Design review of a nanobody against a HicA family toxin

The target was a type II toxin-antitoxin system HicA family toxin from Nitrosomonadales, possibly a single domain of it: MKYCSCKEINALVKALVREGWSFCRGGKHGKLLEPSGKIVLTVPSSPSDHRAFLNFKRDVRHVLSSLAM

The starting nanobody was: QVQLVETGGGLVQAGGSLRLSCATSGFTSDFLSRGWYRQAPGKERELVASILSGGITNYADSVKGRFTISRDNAKNTISLEMNSLKPDDTAVYYCNINDLDRPTEENWGQGTQVTVSS

Computed backbone of the complex, before any changes:
């Protein structure tokens, strides 16, 4: 487990990093930066809320929609 | 069941062109990315080109300006147009989909051989 203890979030982050997104860990949370440098996502390290994957997925959709505009 | 079928590989002379196609089925429309990877003998599988949800494209540096990825949503296909081919492009090319709803599932085609002779 490299980015997040939630396996689904971890798999999404791994896929985005493979596609050229940047990950860095500053402070208590990870940050995921898309290749154009415009938008940063916060990546939870050890989420306790069972809805964490749903929330992260919605954040990813929002970023991808914003970049396509 | 997700299914991915690659076609269009073959043998071509250096400087030539090929067009790969990947027929996809069994997906909802909610994916993170679709794309092409390749693996040469003795090497790791590497990204060639991808389209993210929303249409953003991404290319490996080694293929920029020579390869073009495209999609046809009506036919559920993604394609890779490969121009100015070099012997170093010789590999098995795999279609890949990253599912946004089921991101831990691996979705790869069986691969299609591309061989570029000098």
């Amino acid at each position: 487990m490299k980015y997040c203890s939630c396996k689904e979030i971890n798999a999404l982050v791994k896929a985005l990093v493979r596609e050229g997104w940047s990950f860095c860990r500053g402070g208590k949370h990870g940050k995921l930066l898309e290749p154009s440098g415009k938008i940063v996502l916060t990546v939870p390290s050890s989420p306790s809320d069972h809805r964490a994957f749903l929330n992260f997925k919605r954040d990813v959709r929002h970023v991808l929609s914003s970049l396509a505009m | 069941q997700v299914q991915l079928v690659e076609t269009g590989g073959g043998l071509v002379q250096a400087g030539g062109s090929l067009r790969l196609s990947c027929a996809t089925s069994g997906f909802t429309s909610d994916f993170l990315s679709r794309g092409w990877y390749r693996q040469a003998p003795g090497k790791e599988r590497e990204l060639v080109a991808s389209i993210l949800s929303g249409g953003i494209t991404n290319y490996a540096d080694s293929v920029k300006g020579r390869f073009t990825i495209s999609r046809d949503n009506a036919k559920n296909t993604i394609s890779l147009e490969m121009n100015s081919l070099k012997p170093d492009d010789t590999a098995v090319y795999y279609c890949n989909i990253n599912d946004l709803d089921r991101p831990t599932e691996e979705n790869w085609g069986q691969g299609t051989q591309v061989t570029v002779s000098s």

The site lay on the target's helices. It combined nonpolar residues, including Ala11, Leu12, Ala15, Leu16, Phe53, Leu64 and Leu67, with charged ones, including Glu8, Arg18, Glu19, Lys57 and Arg61. The nanobody met it with all three CDR loops and part of its framework. All structures and effects on binding described here came from computer prediction, not from experiments.

Residues are numbered sequentially along each chain, not by an antibody scheme. Every mutation was in the binder, and each variant was built on and compared with the reference, the best design up to that point.

The first variant was Pro103Ser in CDR3, where the proline rested against target Glu8, Ala11, Leu12 and Phe53. It scored far below the starting design. No reliable pose was predicted, so there were no new contacts to read. Serine probably gave up both the ring's nonpolar surface and its restraint on the loop.

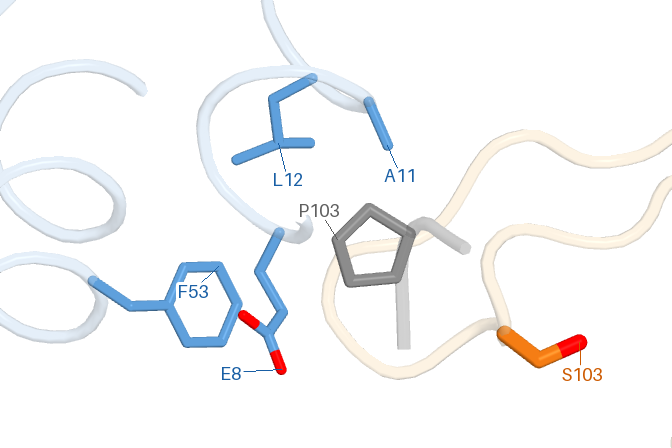
Pro103Ser laid onto the earlier pose near target Glu8, Ala11, Leu12 and Phe53, with the old side chain gray, the new one orange and target residues blue. Each close-up shows one of several predicted models, with close polar atoms joined by dashes; the discussion ignores those that don't recur across predictions.

Ser53Gly in CDR2 came with Asp101Gly in CDR3. The serine only grazed target Leu64, while the aspartate formed salt bridges with target Lys57 and Arg61. The variant was a poorer predicted binder. Neither glycine made much contact, and although binder Phe31 moved against the target, binder Ser50 lost its hydrogen bond to target Glu19. The missing salt bridges were a plausible cost, though the mutations were not separated.

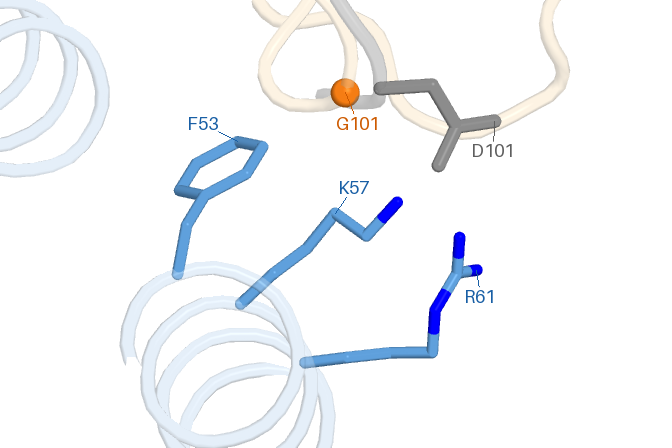
Asp101Gly with target Phe53, Lys57 and Arg61.

Ser53Leu changed the same lightly engaged serine, alongside Asn98Tyr in CDR3, where asparagine touched target Ala15 and hydrogen-bonded to target Arg18. This variant outperformed the reference in silico and replaced it. Leu53 packed against target Arg61 and Leu64. Tyr98 gave up the arginine bond but covered target Ala11, Leu12 and Ala15, bonding to the backbone of that leucine. Added nonpolar contact at either position may have outweighed the polar losses, which included binder Asp101's bridge to target Arg61.

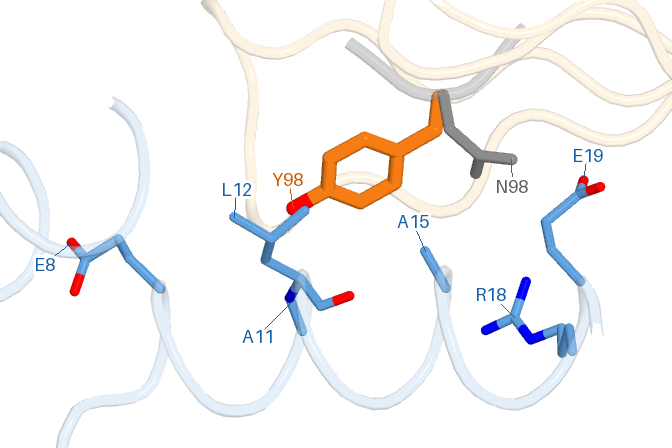
Asn98Tyr with target Ala11, Leu12, Ala15 and Arg18.

Tyr98Gln then replaced that new tyrosine, and Leu100Tyr replaced a CDR3 leucine lying against target Leu12 and Lys57. The pair scored above the reference and was carried forward with Leu53. Gln98 restored the hydrogen bond to target Arg18 and still touched target Ala15. Tyr100 packed against target Lys57 and Arg61 and bonded to the lysine's backbone. Both likely suited their surroundings: an amide can accept a bond from arginine, and a ring can lie along the aliphatic stems of basic side chains.

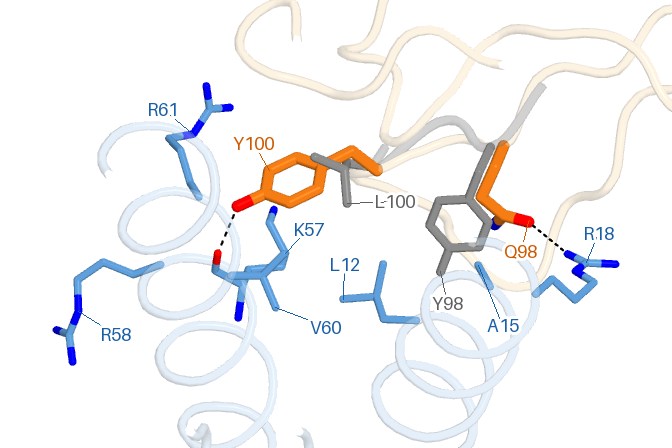
Leu100Tyr and Tyr98Gln with target Ala15, Arg18, Lys57 and Arg61.

Gln98Arg and Tyr100Phe altered the same two residues, with their bonds to target Arg18 and the target Lys57 backbone. The result underperformed in silico. Arg98 put a positive charge beside target Arg18, and Phe100 packed broadly but, lacking a hydroxyl, made no backbone bond. Repulsion, the lost bonds or both could have been responsible.

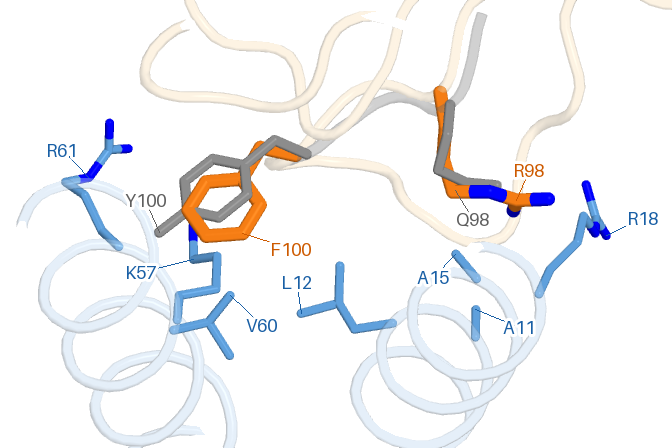
Tyr100Phe and Gln98Arg with target Arg18, Lys57, Val60 and Arg61.

Ser33Arg in CDR1 replaced a hydrogen-bond partner of target Glu19, while Leu53Ile reshaped the side chain on target Arg61 and Leu64. This was a poorer predicted binder. Ile53 kept the same partners. Arg33 formed a salt bridge with target Glu19 but also sat near target Arg18, and binder Leu32, Leu47 and Gln98 each lost a packing contact. The neighbouring like charge and disturbed packing may have cancelled the bridge's benefit.

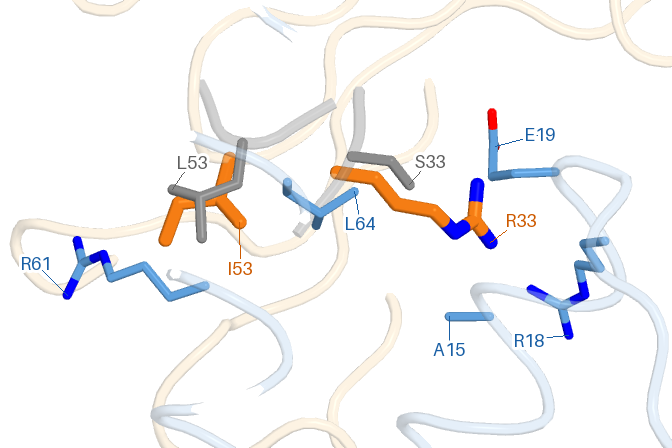
Ser33Arg and Leu53Ile with target Arg18, Glu19, Arg61 and Leu64.

Ser50Thr added a methyl group to the CDR2 serine that hydrogen-bonded to target Glu19. It scored about level with the reference, which stayed in place. Threonine kept the bond and added packing against the glutamate, suggesting that the hydroxyl mattered more than the methyl.

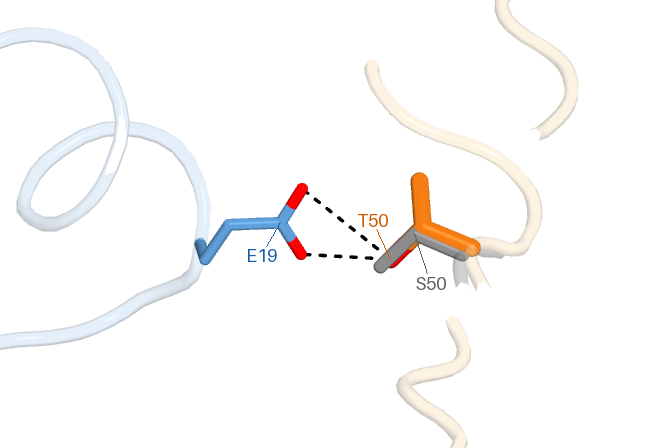
Ser50Thr with target Glu19.

Ser50Asp changed that serine again, together with Gly54Asn at a CDR2 position that only brushed target Ala68. The variant scored below the reference. The pose shifted: Asp50 paired with target Arg18, and Asn54 lay loosely by target Glu19. Binder Asp30 lost its salt bridge to target Arg61, and binder Leu32 left target Leu16. Placing an acid beside a glutamate may have driven the rearrangement.

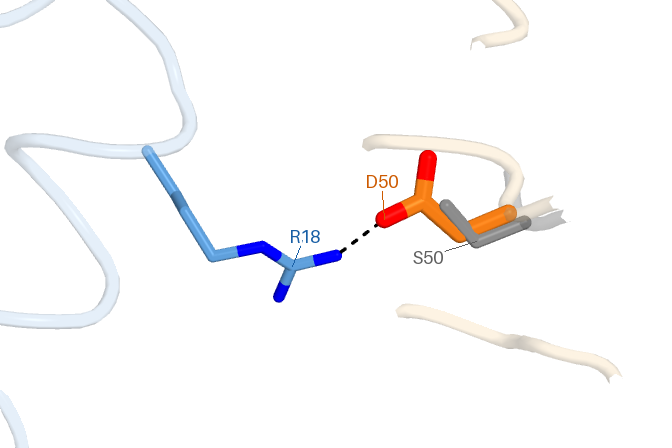
Ser50Asp with target Arg18, the old binder laid onto the new pose.

Asn58Arg in CDR2 was combined with Asp101Gln. The asparagine bonded to both the backbone and side chain of target Glu19, and the aspartate bridged to target Lys57. Predicted binding was far poorer. Arg58 kept the backbone bond and reached target Pro35, but formed no salt bridge with the glutamate. Gln101 held the lysine with only a neutral hydrogen bond. Two weakened polar contacts probably contributed, though they seemed modest for so large a drop.

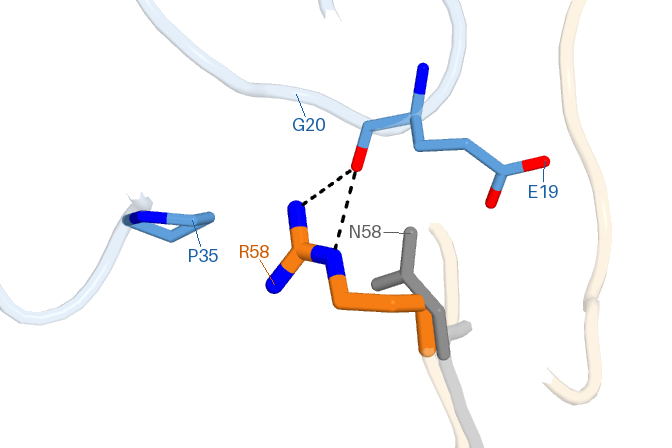
Asn58Arg with target Glu19, Gly20 and Pro35.

Gly54Trp enlarged the glycine near target Ala68, and Ile56Met replaced a CDR2 residue packed against target Leu64, Leu67 and Ala68. In silico, the variant underperformed. Trp54 reached target Arg61, Leu64 and Ser65, whereas Met56 retained only target Leu67. The new surface may not have repaid the lost packing, or the loop may have needed glycine's backbone freedom.

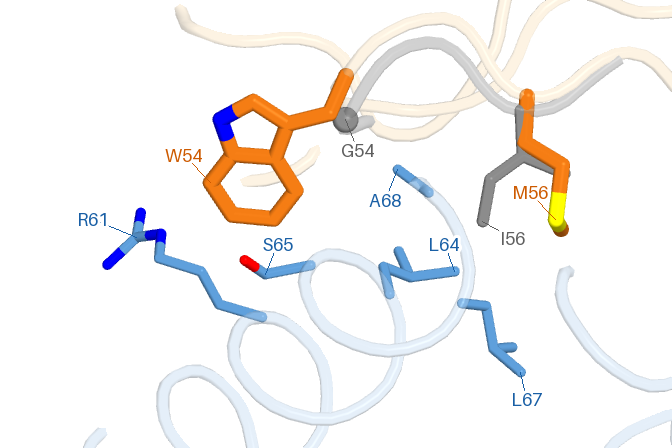
Ile56Met and Gly54Trp with target Arg61, Leu64, Ser65, Leu67 and Ala68.

Leu53Ser and Tyr100Gln replaced the leucine on target Arg61 and Leu64 and the tyrosine on target Lys57 and Arg61. This variant scored below the reference. Ser53 hardly reached the target, and Gln100 touched only target Lys57, without the backbone bond. Both had stopped packing against target Arg61, a likely reason for the decline.

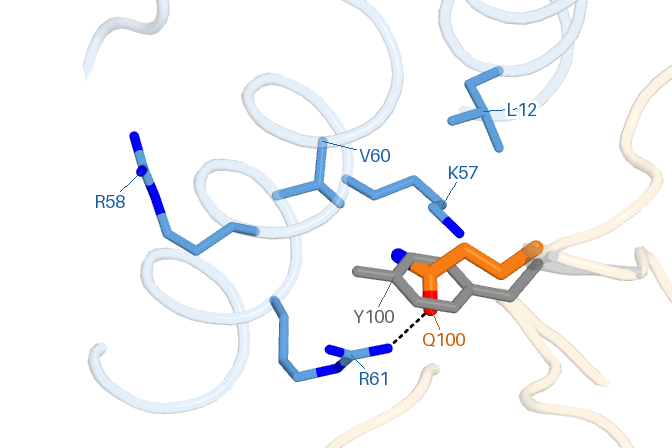
Tyr100Gln with target Lys57, Val60 and Arg61.

Phe31Ala trimmed a CDR1 residue that had no consistent contact with the target. It was a better predicted binder and became the reference. Alanine made no consistent contact either, so the contacts did not explain the gain. An indirect effect on the loop's conformation was one possibility.

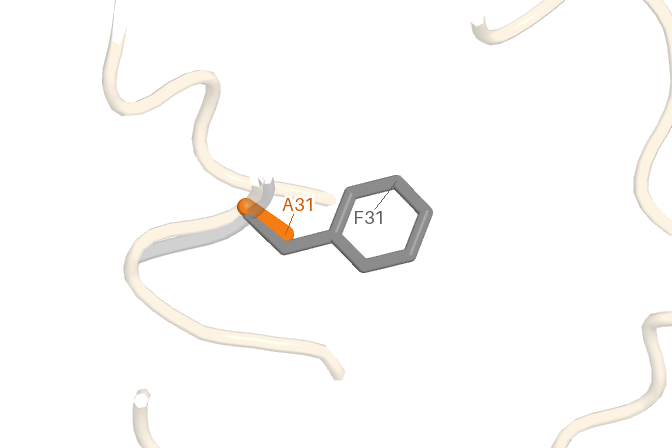
Phe31Ala, with no target residue close enough to be drawn.

Ile56Val shortened the side chain lying on target Leu64, Leu67 and Ala68. Predicted binding was essentially unchanged, and isoleucine was retained. Valine lost target Leu64 but kept the other two, so a smaller branched side chain appeared sufficient.

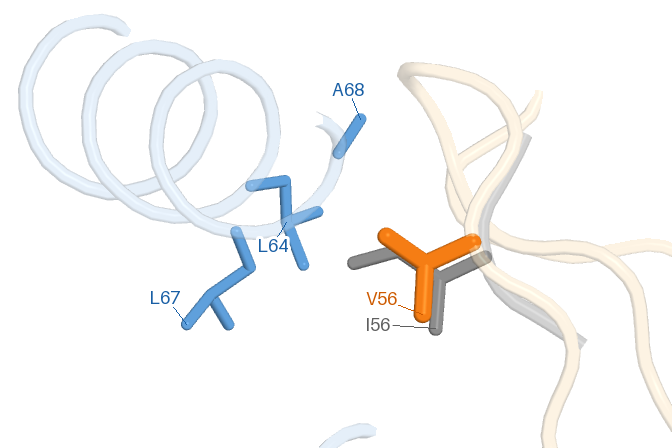
Ile56Val with target Leu64, Leu67 and Ala68.

Tyr100Asp and Asp101Gly replaced the tyrosine on target Lys57 and Arg61 and the adjacent salt bridge to that lysine. The variant scored far below the reference, and no dependable pose emerged. Moving the acid one position along probably could not make up for losing both the ring and the original bridge.

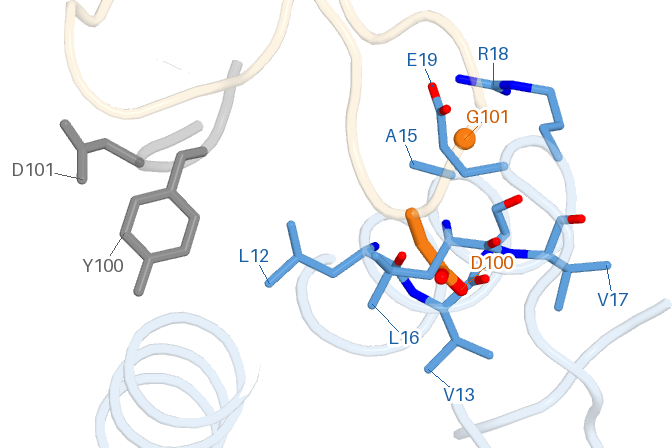
Tyr100Asp and Asp101Gly laid onto the earlier pose, with target Leu12 through Glu19.

Leu52Trp enlarged a CDR2 residue touching target Glu19 and Leu64, while Tyr100Asn again replaced the tyrosine on target Lys57 and Arg61. The pair underperformed by a wide margin in silico. Trp52 added contacts with target Leu16 and Trp21, but Asn100 touched only target Lys57. Binder Asn58 and Gln98 lost their bonds to the side chains of target Glu19 and Arg18, respectively. Crowding by tryptophan may have compounded the loss of the tyrosine.

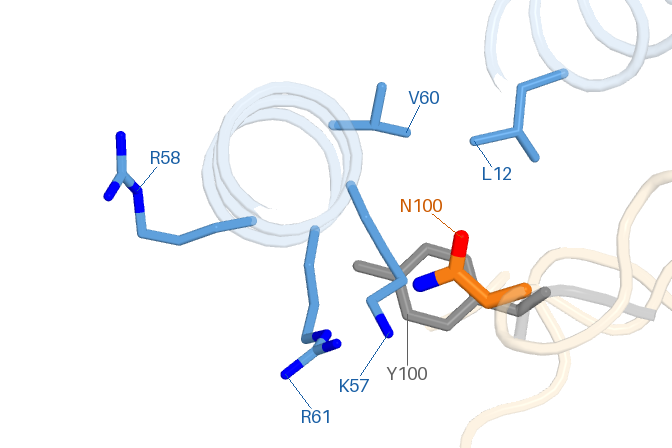
Tyr100Asn with target Lys57, Val60 and Arg61.

Pro103Phe put an aromatic ring in place of the proline on target Glu8, Ala11, Leu12 and Phe53. It was a far poorer predicted binder, with no trustworthy pose. Since serine had fared similarly, the position seemed to need proline's compact shape or backbone constraint, and not simply a hydrophobic residue.

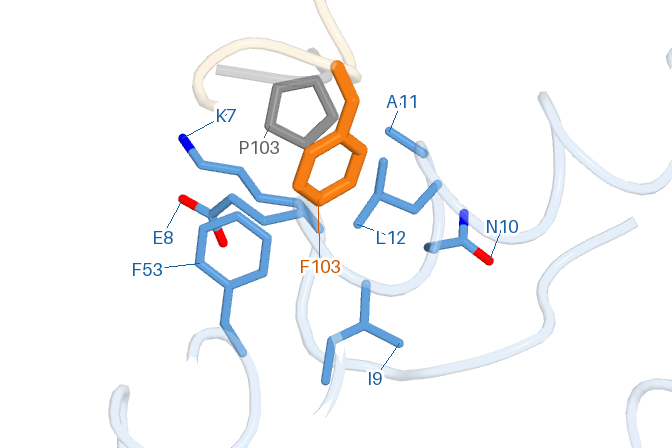
Pro103Phe laid onto the earlier pose near target Glu8, Ala11, Leu12 and Phe53.

Leu53Gln changed the leucine on target Arg61 and Leu64, and Asp101Glu lengthened the acid paired with target Lys57. The variant scored below the reference. Gln53 kept its packing and added hydrogen bonds to target Ser65 and the backbone of target Arg61. Glu101 switched its bridge to that arginine, and binder Tyr100 lost its backbone bond. The longer acid may have disturbed CDR3, or the glutamine's bonds may not have repaid the cost of shedding water.

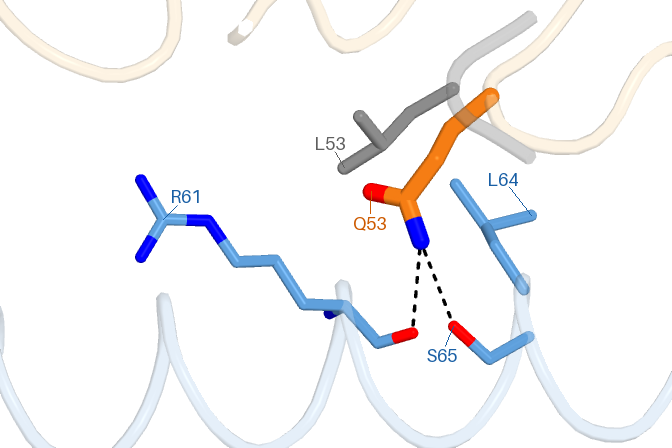
Leu53Gln with target Arg61, Leu64 and Ser65.

Leu52Ile and Asn58Glu altered the leucine on target Glu19 and Leu64 and the asparagine bonded to that glutamate. Together they underperformed in silico. Ile52 kept only target Leu64, and Glu58 lost both hydrogen bonds and made little contact. An acid in place of a donor was probably a poor match for target Glu19.

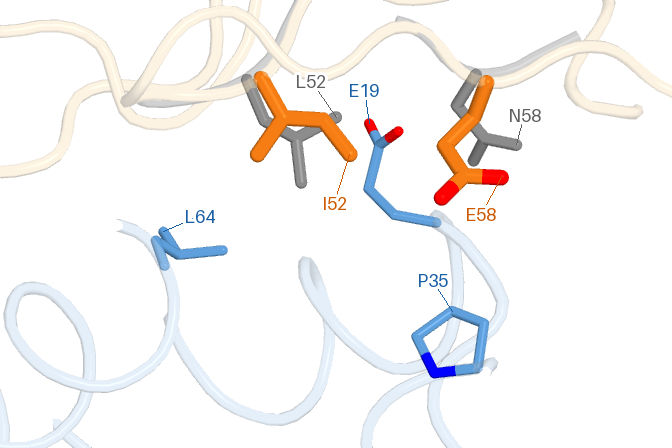
Leu52Ile and Asn58Glu with target Glu19, Pro35 and Leu64.

Asp30Glu lengthened the CDR1 acid bridging to target Arg61, and Ile56Val again shortened the residue on target Leu64, Leu67 and Ala68. The variant scored about the same as the reference and was not adopted. Glu30 kept the bridge and Val56 behaved as before, suggesting that either acid could serve here.

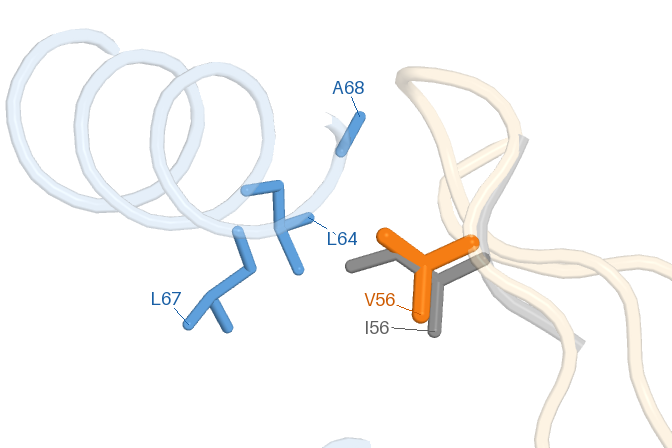
Ile56Val with target Leu64, Leu67 and Ala68.

The best design carried Phe31Ala, Ser53Leu, Asn98Gln and Leu100Tyr. It was a far better predicted binder than the start, with a confidently modelled interface. Its sequence was: QVQLVETGGGLVQAGGSLRLSCATSGFTSDALSRGWYRQAPGKERELVASILLGGITNYADSVKGRFTISRDNAKNTISLEMNSLKPDDTAVYYCNIQDYDRPTEENWGQGTQVTVSS

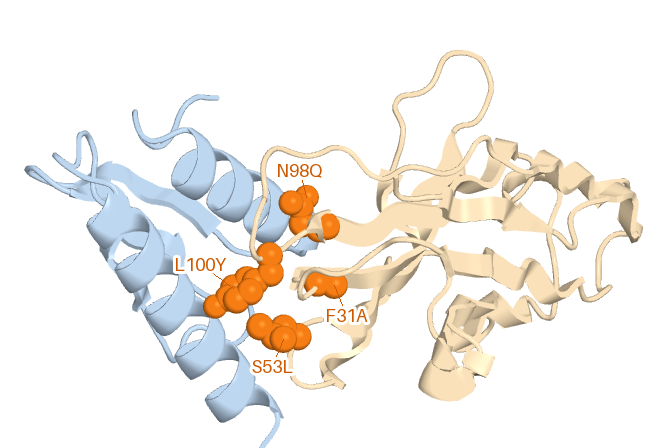
The final complex, with the target pale blue, the binder pale orange and side chains that differ from the start shown as orange spheres.

In CDR3, the predictions favored proline at 103 against target Glu8, Ala11, Leu12 and Phe53, the clearest requirement shown by single mutations. They also favored tyrosine at 100 along target Lys57 and Arg61, aspartate at 101 for that lysine, and glutamine at 98 for target Arg18, although these preferences came from paired mutations. In CDR2, they favored leucines at 52 and 53 and isoleucine or valine at 56 over the target's Leu64 to Ala68 stretch, with glycine kept at 54. Target Glu19 was best served by neutral donors: serine or threonine at 50 and asparagine at 58. In CDR1, either acid at 30 paired with target Arg61, and alanine was preferred to phenylalanine at 31. Binder Leu32, Tyr37, Leu47 and Thr104 also made contacts but were never varied.

The predictions weighed against arginine near target Arg18, acids facing target Glu19, smaller polar residues at 100 and replacing the proline at 103. Variants with tryptophan in CDR2 also fared worse, and new contacts repeatedly failed to help when established ones were lost alongside them.